Designing a minibinder for a bacterial DUF370 domain-containing protein

Target: MPAPAVLNVGFYNFVMTDKIVALCSSESAPMRRLVQNLRKEGAVIDATQGRRTKSIIFTSGSQIVLSAISQETLAKRLAAQDGGIGPSTVELEAAEDEMEADEE

Starting binder: EIKEIKEEELDDLGKKYLLRSEKATIEIYENGDGYKMYLRSEGSTTEFLASNKKHEEEMLKIAYRLVEAADEDQ

This is the structural model for those sequences.
């Protein structure tokens, strides 16, 4: 069993990867409205230090973390932290190339 | 405004859930050890990545709240 890892979401803020439920881009109107509602509920941890929010990390404790690091970059960091599972690294690279990743 | 949660089988690893509201649709696909979700609203599509299947219930709650927020987008 791999040891727990953390994801650096910017400015010395870390999220335990086993607590991450979803990782989203911040830019749709419905997503911005959801963030506003969660902020009213006190469920937002702002890790942007005032910079533009580029991604939203949903955690298992019903809190979200706002990050100034893009969803694509955070997803790559998560993949790198997934220790690898034997020979699956090659297969995962092929599958990811065919996914609709956020292409800048 | 009707929310619809479906479990759909497109293939062995295809679309698992479809949530549909008056103004938005979320399609959720199995993706390795997790899920990939697509929100379609107001002519745009937003992609999400859920990191693992052990959080499936929380992921569905997020999807549910997101379609609710899309319907409130006035």
């Amino acid at each position: 069993m791999p040891a727990p890892a953390v994801l650096n979401v910017g400015f010395y803020n870390f999220v335990m990867t086993d607590k991450i439920v979803a990782l989203c881009s911040s830019e749709s109107a419905p997503m911005r409205r959801l963030v506003q509602n969660l902020r009213k509920e006190g469920a937002v941890i702002d890790a942007t230090q005032g910079r533009r929010t580029k991604s939203i990390i949903f955690t298992s404790g019903s809190q979200i973390v706002l990050s100034a690091i893009s969803q694509e970059t955070l997803a790559k960091r998560l993949a790198a932290q997934d220790g690898g599972i034997g020979p699956s690294t090659v297969e995962l690279e092929a599958a990811e190339d065919e996914m609709e990743a956020d292409e800048e | 405004e009707i929310k619809e949660i479906k479990e759909e089988e497109l293939d062995d690893l295809g679309k698992k859930y479809l949530l549909r509201s008056e103004k938005a649709t979320i399609e959720i696909y199995e993706n390795g050890d997790g899920y990939k979700m697509y929100l379609r609203s107001e002519g745009s599509t937003t992609e999400f990545l859920a990191s693992n299947k052990k959080h499936e219930e929380e992921m569905l709650k997020i999807a549910y709240r997101l379609v609710e927020a899309a319907d409130e987008d006035q």

All structures and binding effects here are computed predictions, not experimental findings.

Problem. Binder helix residue M59 grazes target V21, and loop residue Q74 has no steady partner. What do M59R and Q74D do?

Solution. Predicted binding is essentially unchanged, so the starting binder remains the current lead. R59 rests on target V21 and D74 forms a salt bridge with target R33, yet extra contacts bring no net gain.

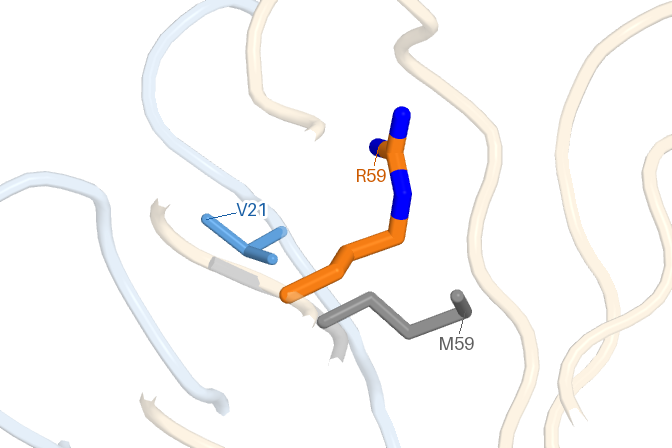
M59R beside target V21, with the old side chain gray, the new one orange and target residues blue. Only one of the repeated predictions is pictured each time, with dashes for its possible hydrogen bonds; only those that persist from model to model count as bonds in the text.

Problem. Strand residue A50 skims target V21 and A22, while helix residue L66 lies against target P30, M31 and L34. How do A50D and L66E fare?

Solution. The calculation strongly disfavors them and finds no reliable pose. Burying carboxylates against nonpolar surface probably costs too much lost hydration.

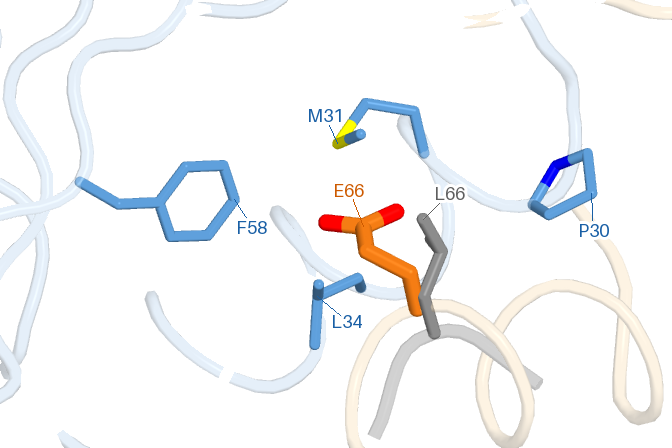
L66E laid onto the earlier pose, near target P30, M31, L34 and F58.

Problem. On the helix, I62 contacts target V21 and F58, and A69 meets target R33 and L34. What follows from I62L and A69D?

Solution. This is a better predicted binder and becomes the current lead. L62 keeps target F58, while D69 only brushes target L34. Binder T46 gains target C24, M31 and a hydrogen bond to S28, although other nonpolar contacts disappear. The binder may settle differently, but neither mutation can be credited alone.

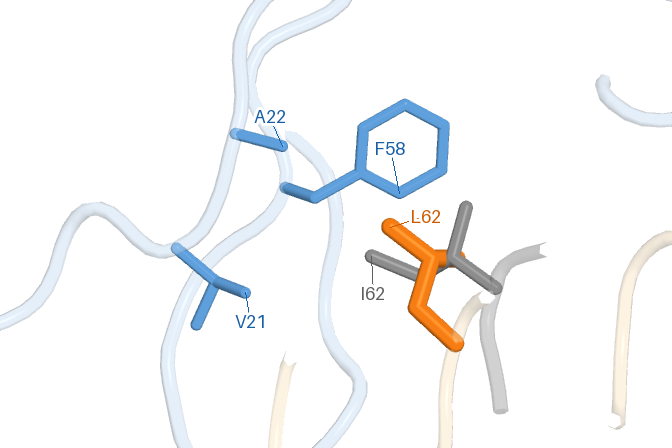
I62L with target V21, A22 and F58.

Problem. S41 grazes target P30, strand residue F48 covers target C24, M31 and F58, and L62 shares that F58. Loop residue H55 touches target V21 and hydrogen-bonds to the D18 backbone. What about S41E, F48H, H55F and L62G?

Solution. Predicted binding is far worse, with no dependable pose. Phenylalanine cannot make histidine's hydrogen bond, and H48 and G62 likely weaken the hydrophobic center.

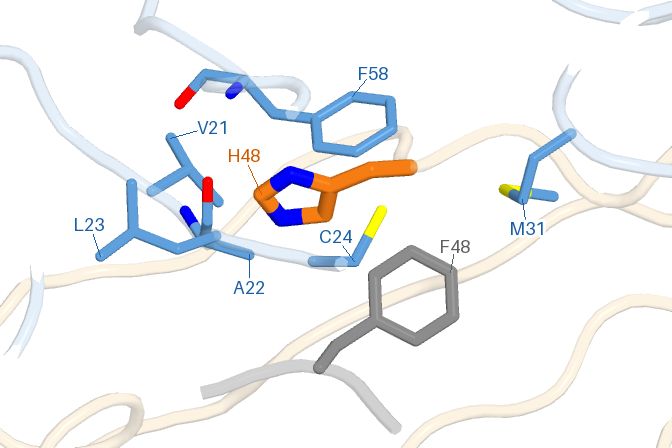
F48H laid onto the earlier pose, near target C24, M31 and F58.

Problem. Loop residue E42 touches target P30 and pairs with R33, F48 covers the nonpolar patch, and A50 skims target V21 and A22. Do E42K, F48L and A50G help?

Solution. They are computed to be very unfavorable, and placement is uncertain. Lysine may repel target R33, and glycine may loosen the strand.

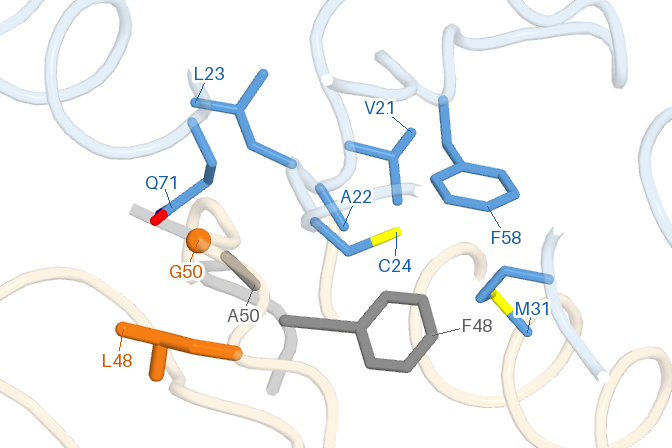
F48L and A50G laid onto the earlier pose, near target A22, C24 and F58.

Problem. Strand residues L39 and E47 lightly touch target M31 and L23 through S25, respectively. Helix residue E58 contacts target V21 and hydrogen-bonds to S60, and L62 meets target F58. What of L39S, E47K, E58Q and L62G?

Solution. The variant is a much poorer predicted binder, lacking a credible pose. L62G is again a suspect, since glycine removes packing and destabilizes helices.

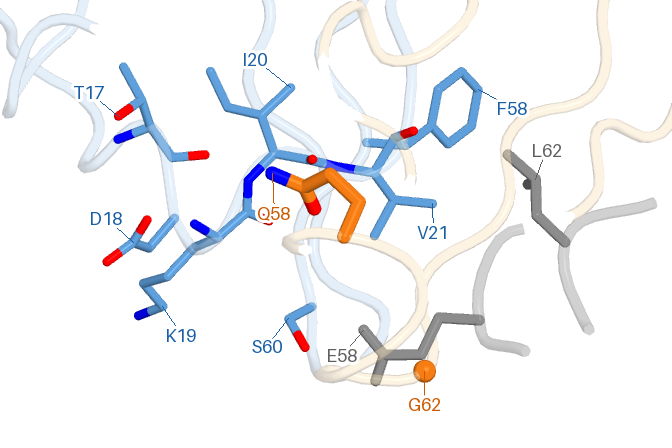
E58Q and L62G laid onto the earlier pose, near target V21, F58 and S60.

Problem. E47 skims the target strand, E58 reaches target V21 and S60, M59 grazes V21, and helix residue R65 pairs with target E41. How do E47Y, E58D, M59F and R65L compare?

Solution. The calculation heavily disfavors them. Y47 gains target Q71 and F59 covers target V21 and A22, but D58 loses target S60 and L65 has no partner. The lost salt bridge may contribute.

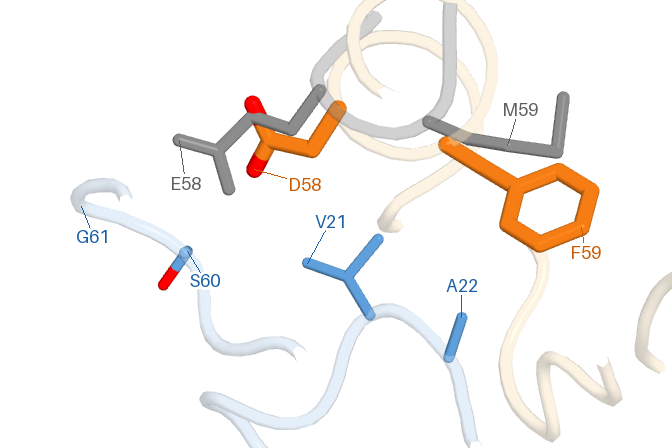
E58D and M59F with target V21, A22 and S60.

Problem. L49 forms a backbone hydrogen bond with target L23, and D69 brushes target L34. What happens with L49F and D69S?

Solution. The pair is predicted to bind worse. F49 retains the backbone bond and reaches target Q71, while S69 makes only glancing contact. Binder T46 loses target C24 and M31, and binder E58 its hydrogen bond, suggesting a less snug fit.

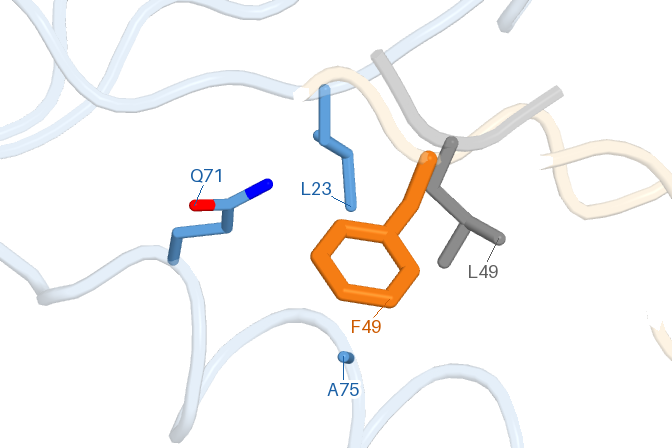
L49F with target L23, Q71 and A75.

Problem. E42 pairs with target R33, while E47 and A50 skim the target strand. Are E42Y, E47R and A50S improvements?

Solution. They are computed to be highly unfavorable, with no trustworthy pose. Losing the salt bridge and putting a hydroxyl beside nonpolar residues are plausible causes.

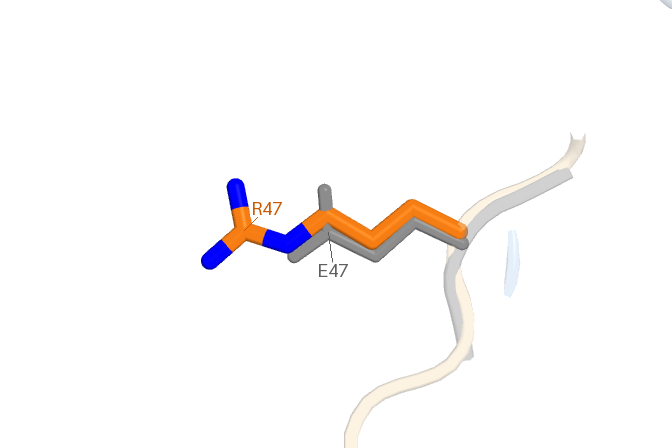
E47R laid onto the earlier pose, with no target residue close enough to draw.

Problem. F48 covers target C24, M31 and F58, A50 skims target V21 and A22, and helix residue D73 pairs with target R33. What do F48E, A50W and D73N bring?

Solution. Predicted binding falls sharply. The binder shifts, leaving E48 and W50 in faint contact, though N73 hydrogen-bonds to target R33. Charge on the nonpolar patch and bulk at position 50 probably spoil the fit.

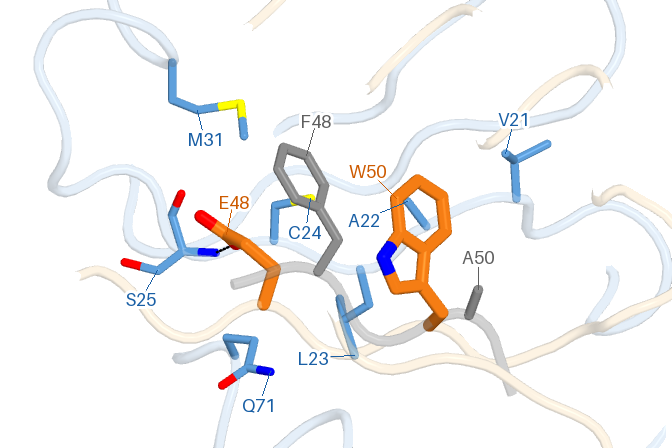
F48E and A50W with target A22, C24 and M31.

Problem. F48 and L62 share target F58, and L49 bonds to the target L23 backbone. How about F48Y, L49W and L62I?

Solution. This is a far poorer predicted binder. W49 gains packing with target L23 and L78, and I62 reaches target V21, but Y48 loses target F58. Binder E42 and T46 lose their polar links, so the larger aromatics may displace the strand.

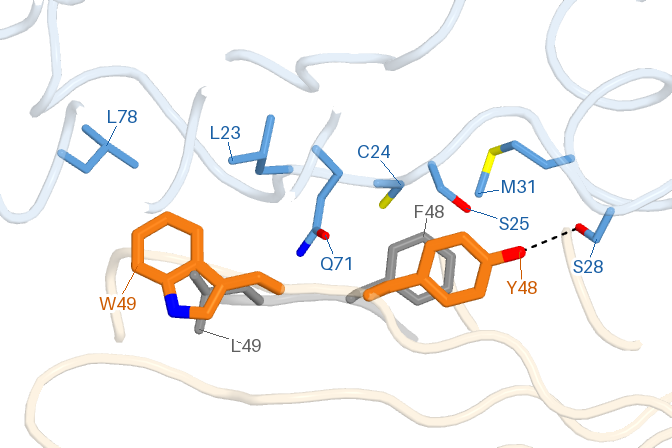
F48Y and L49W with target L23, C24, M31 and L78.

Problem. Strand residue S44 grazes target S28 and P30, E58 contacts target V21 and S60, and M59 barely reaches V21. What comes of S44E, E58L and M59L?

Solution. The calculation favors this set, which becomes the current lead. E44 meets target S28 and hydrogen-bonds to the A29 backbone. Both leucines rest on target V21, and nonpolar cover there plausibly outweighs the lost hydrogen bond to target S60.

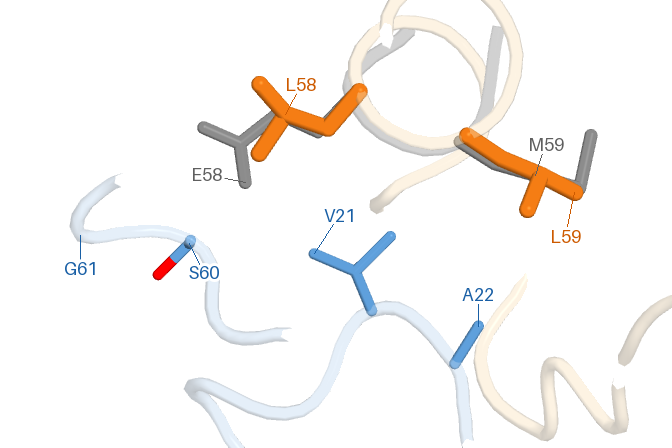
E58L and M59L with target V21, A22 and S60.

Problem. F48 now also touches target A22, A50 and L59 lie by target V21, and R65 pairs with target E41. What do F48L, A50Y, L59T and R65A do?

Solution. The variant is predicted to bind much worse and cannot be placed reliably. Tyrosine may crowd the strand, while alanine forfeits the salt bridge.

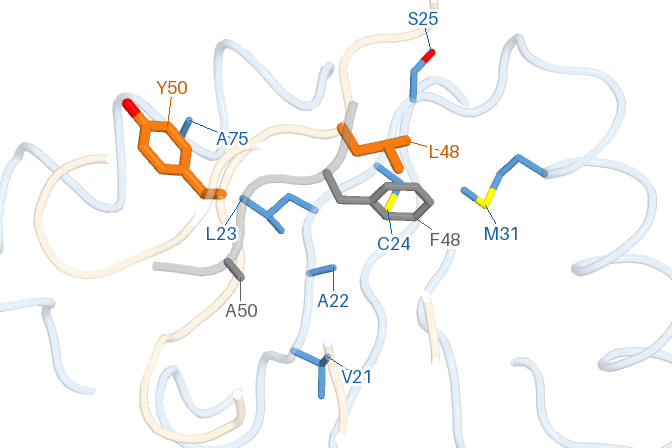
F48L and A50Y laid onto the earlier pose, near target V21, A22 and C24.

Problem. F48 covers target A22, C24, M31 and F58, and D73 pairs with target R33. Loop residues S51 and N52 graze target L78 and D18, respectively. How do F48L, S51P, N52D and D73A fare?

Solution. They are computed to be favorable and are carried into the current lead. L48 keeps target C24 and F58, A73 touches target R33, and D52 has no steady partner. P51 nestles against target I20 and L78, perhaps also stiffening the loop. F48L is therefore tolerated here, which casts suspicion on its earlier companions.

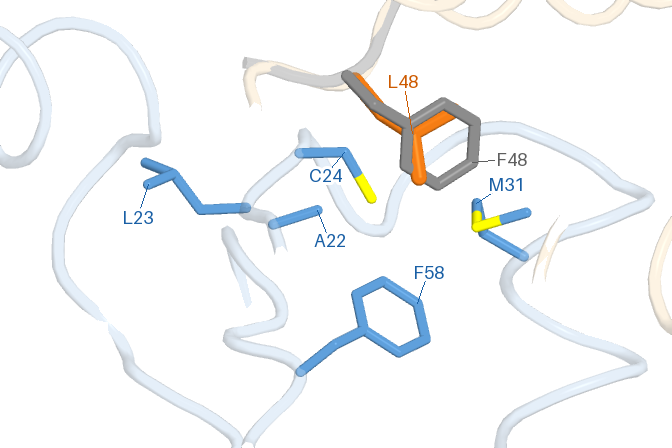
F48L with target A22, C24, M31 and F58.

Problem. L39 touches target P30, T46 bonds to target S28, and both T46 and L66 meet target M31. R65 contacts target L34 and E41. What about L39I, T46Y, R65H and L66E?

Solution. The calculation strongly disfavors them and yields no convincing pose. As in round 2, glutamate faces nonpolar surface, and histidine probably cannot sustain the salt bridge.

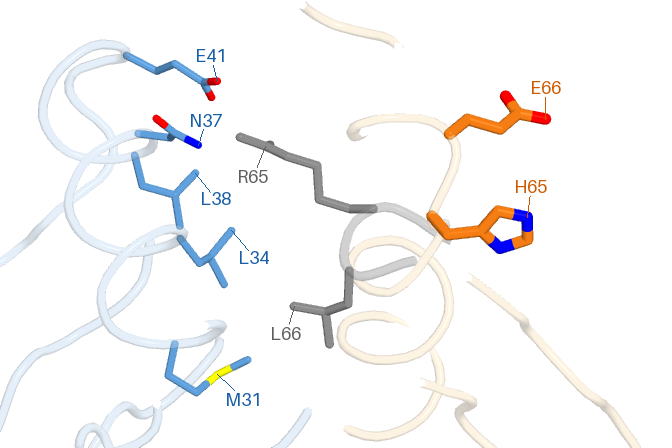
R65H and L66E laid onto the earlier pose, near target M31, L34 and E41.

Problem. E42 pairs with target R33, P51 meets target I20 and L78, L62 touches target F58, and helix residue A70 grazes R33. Do E42N, P51I, L62F and A70K help?

Solution. Predicted binding is far poorer. F62 spreads onto target V21 and S62, and K70 bonds to target N37, but N42 loses its partner and I51 loses target I20. These losses, or crowding by F62, may dominate.

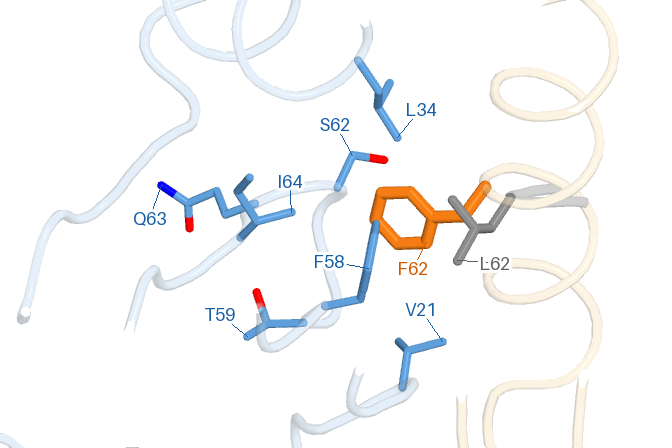
L62F with target V21, F58 and S62.

Problem. L48 touches target C24 and F58, and L62 shares that F58. What if L48F and L62I restore the original residues?

Solution. The calculation sees little difference, and the current lead stays. F48 adds target M31 and I62 adds target V21, so either hydrophobic pairing seems adequate.

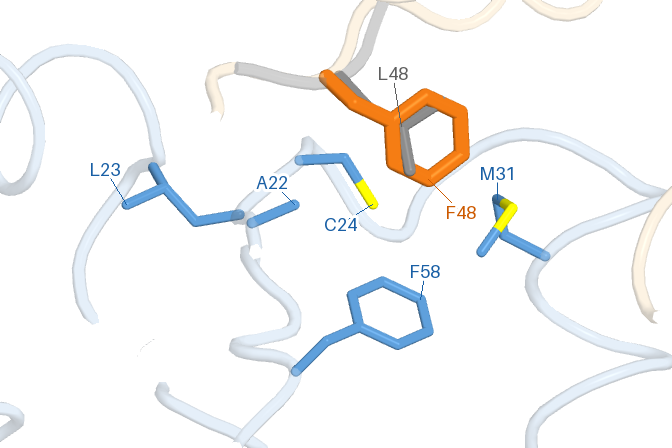
L48F with target C24, M31 and F58.

Problem. S41 grazes target P30, while L48 and L62 meet target F58. What if S41A joins L48F and L62I?

Solution. Predicted binding again holds about level, and nothing is adopted. A41 still only grazes target P30, and F48 and I62 behave as before, suggesting that the serine hydroxyl matters little.

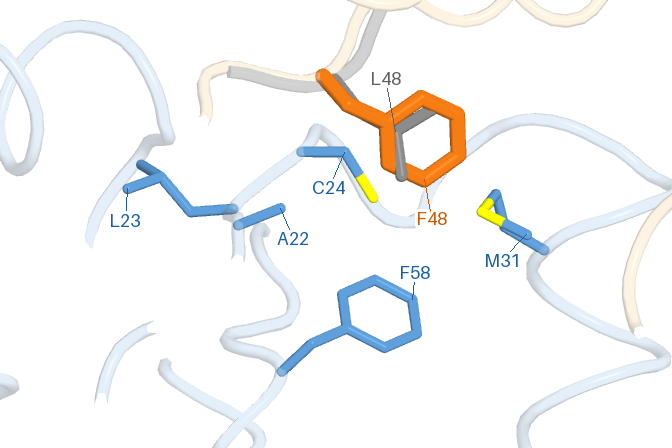
L48F, here accompanying S41A and L62I, with target C24, M31 and F58.

The best design combines rounds 3, 12 and 14, and is a far better predicted binder than the start, with a confidently modelled interface.

Final binder: EIKEIKEEELDDLGKKYLLRSEKATIEIYENGDGYKMYLRSEGETTELLAPDKKHEELLLKLAYRLVEDADEAQ

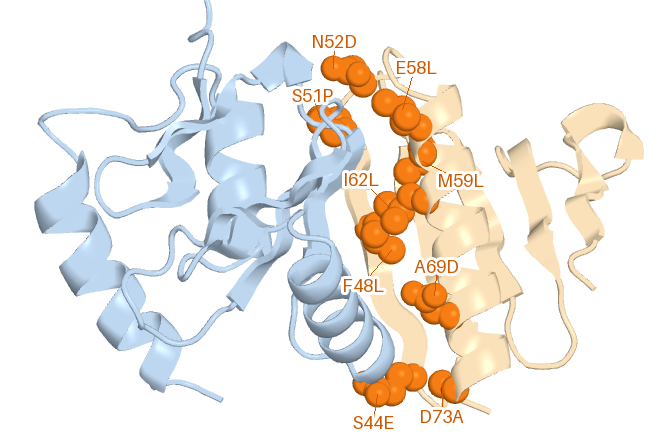
The final complex, with the target pale blue, the binder pale orange and side chains that differ from the start as orange spheres.

Because mutations always came in groups, preferences at single positions are inferences. The predictions favor a binder strand that bonds to the target L23 backbone through L49, beside a hydrophobic center. That means leucine or phenylalanine at binder position 48 and leucine or isoleucine at 62 against target F58, leucines at 58 and 59 over target V21, and leucine at 66 on target M31. Binder P51 extends this cover to target I20 and L78.

Around the rim, they favor binder E42 and R65 pairing with target R33 and E41, and binder E44, T46 and H55 hydrogen-bonding to target A29, S28 and D18. They argue against charge at binder positions 48 or 66, glycine at 62, large aromatics at 49, and replacing A50 or E47. Added contacts alone do not ensure better predicted binding.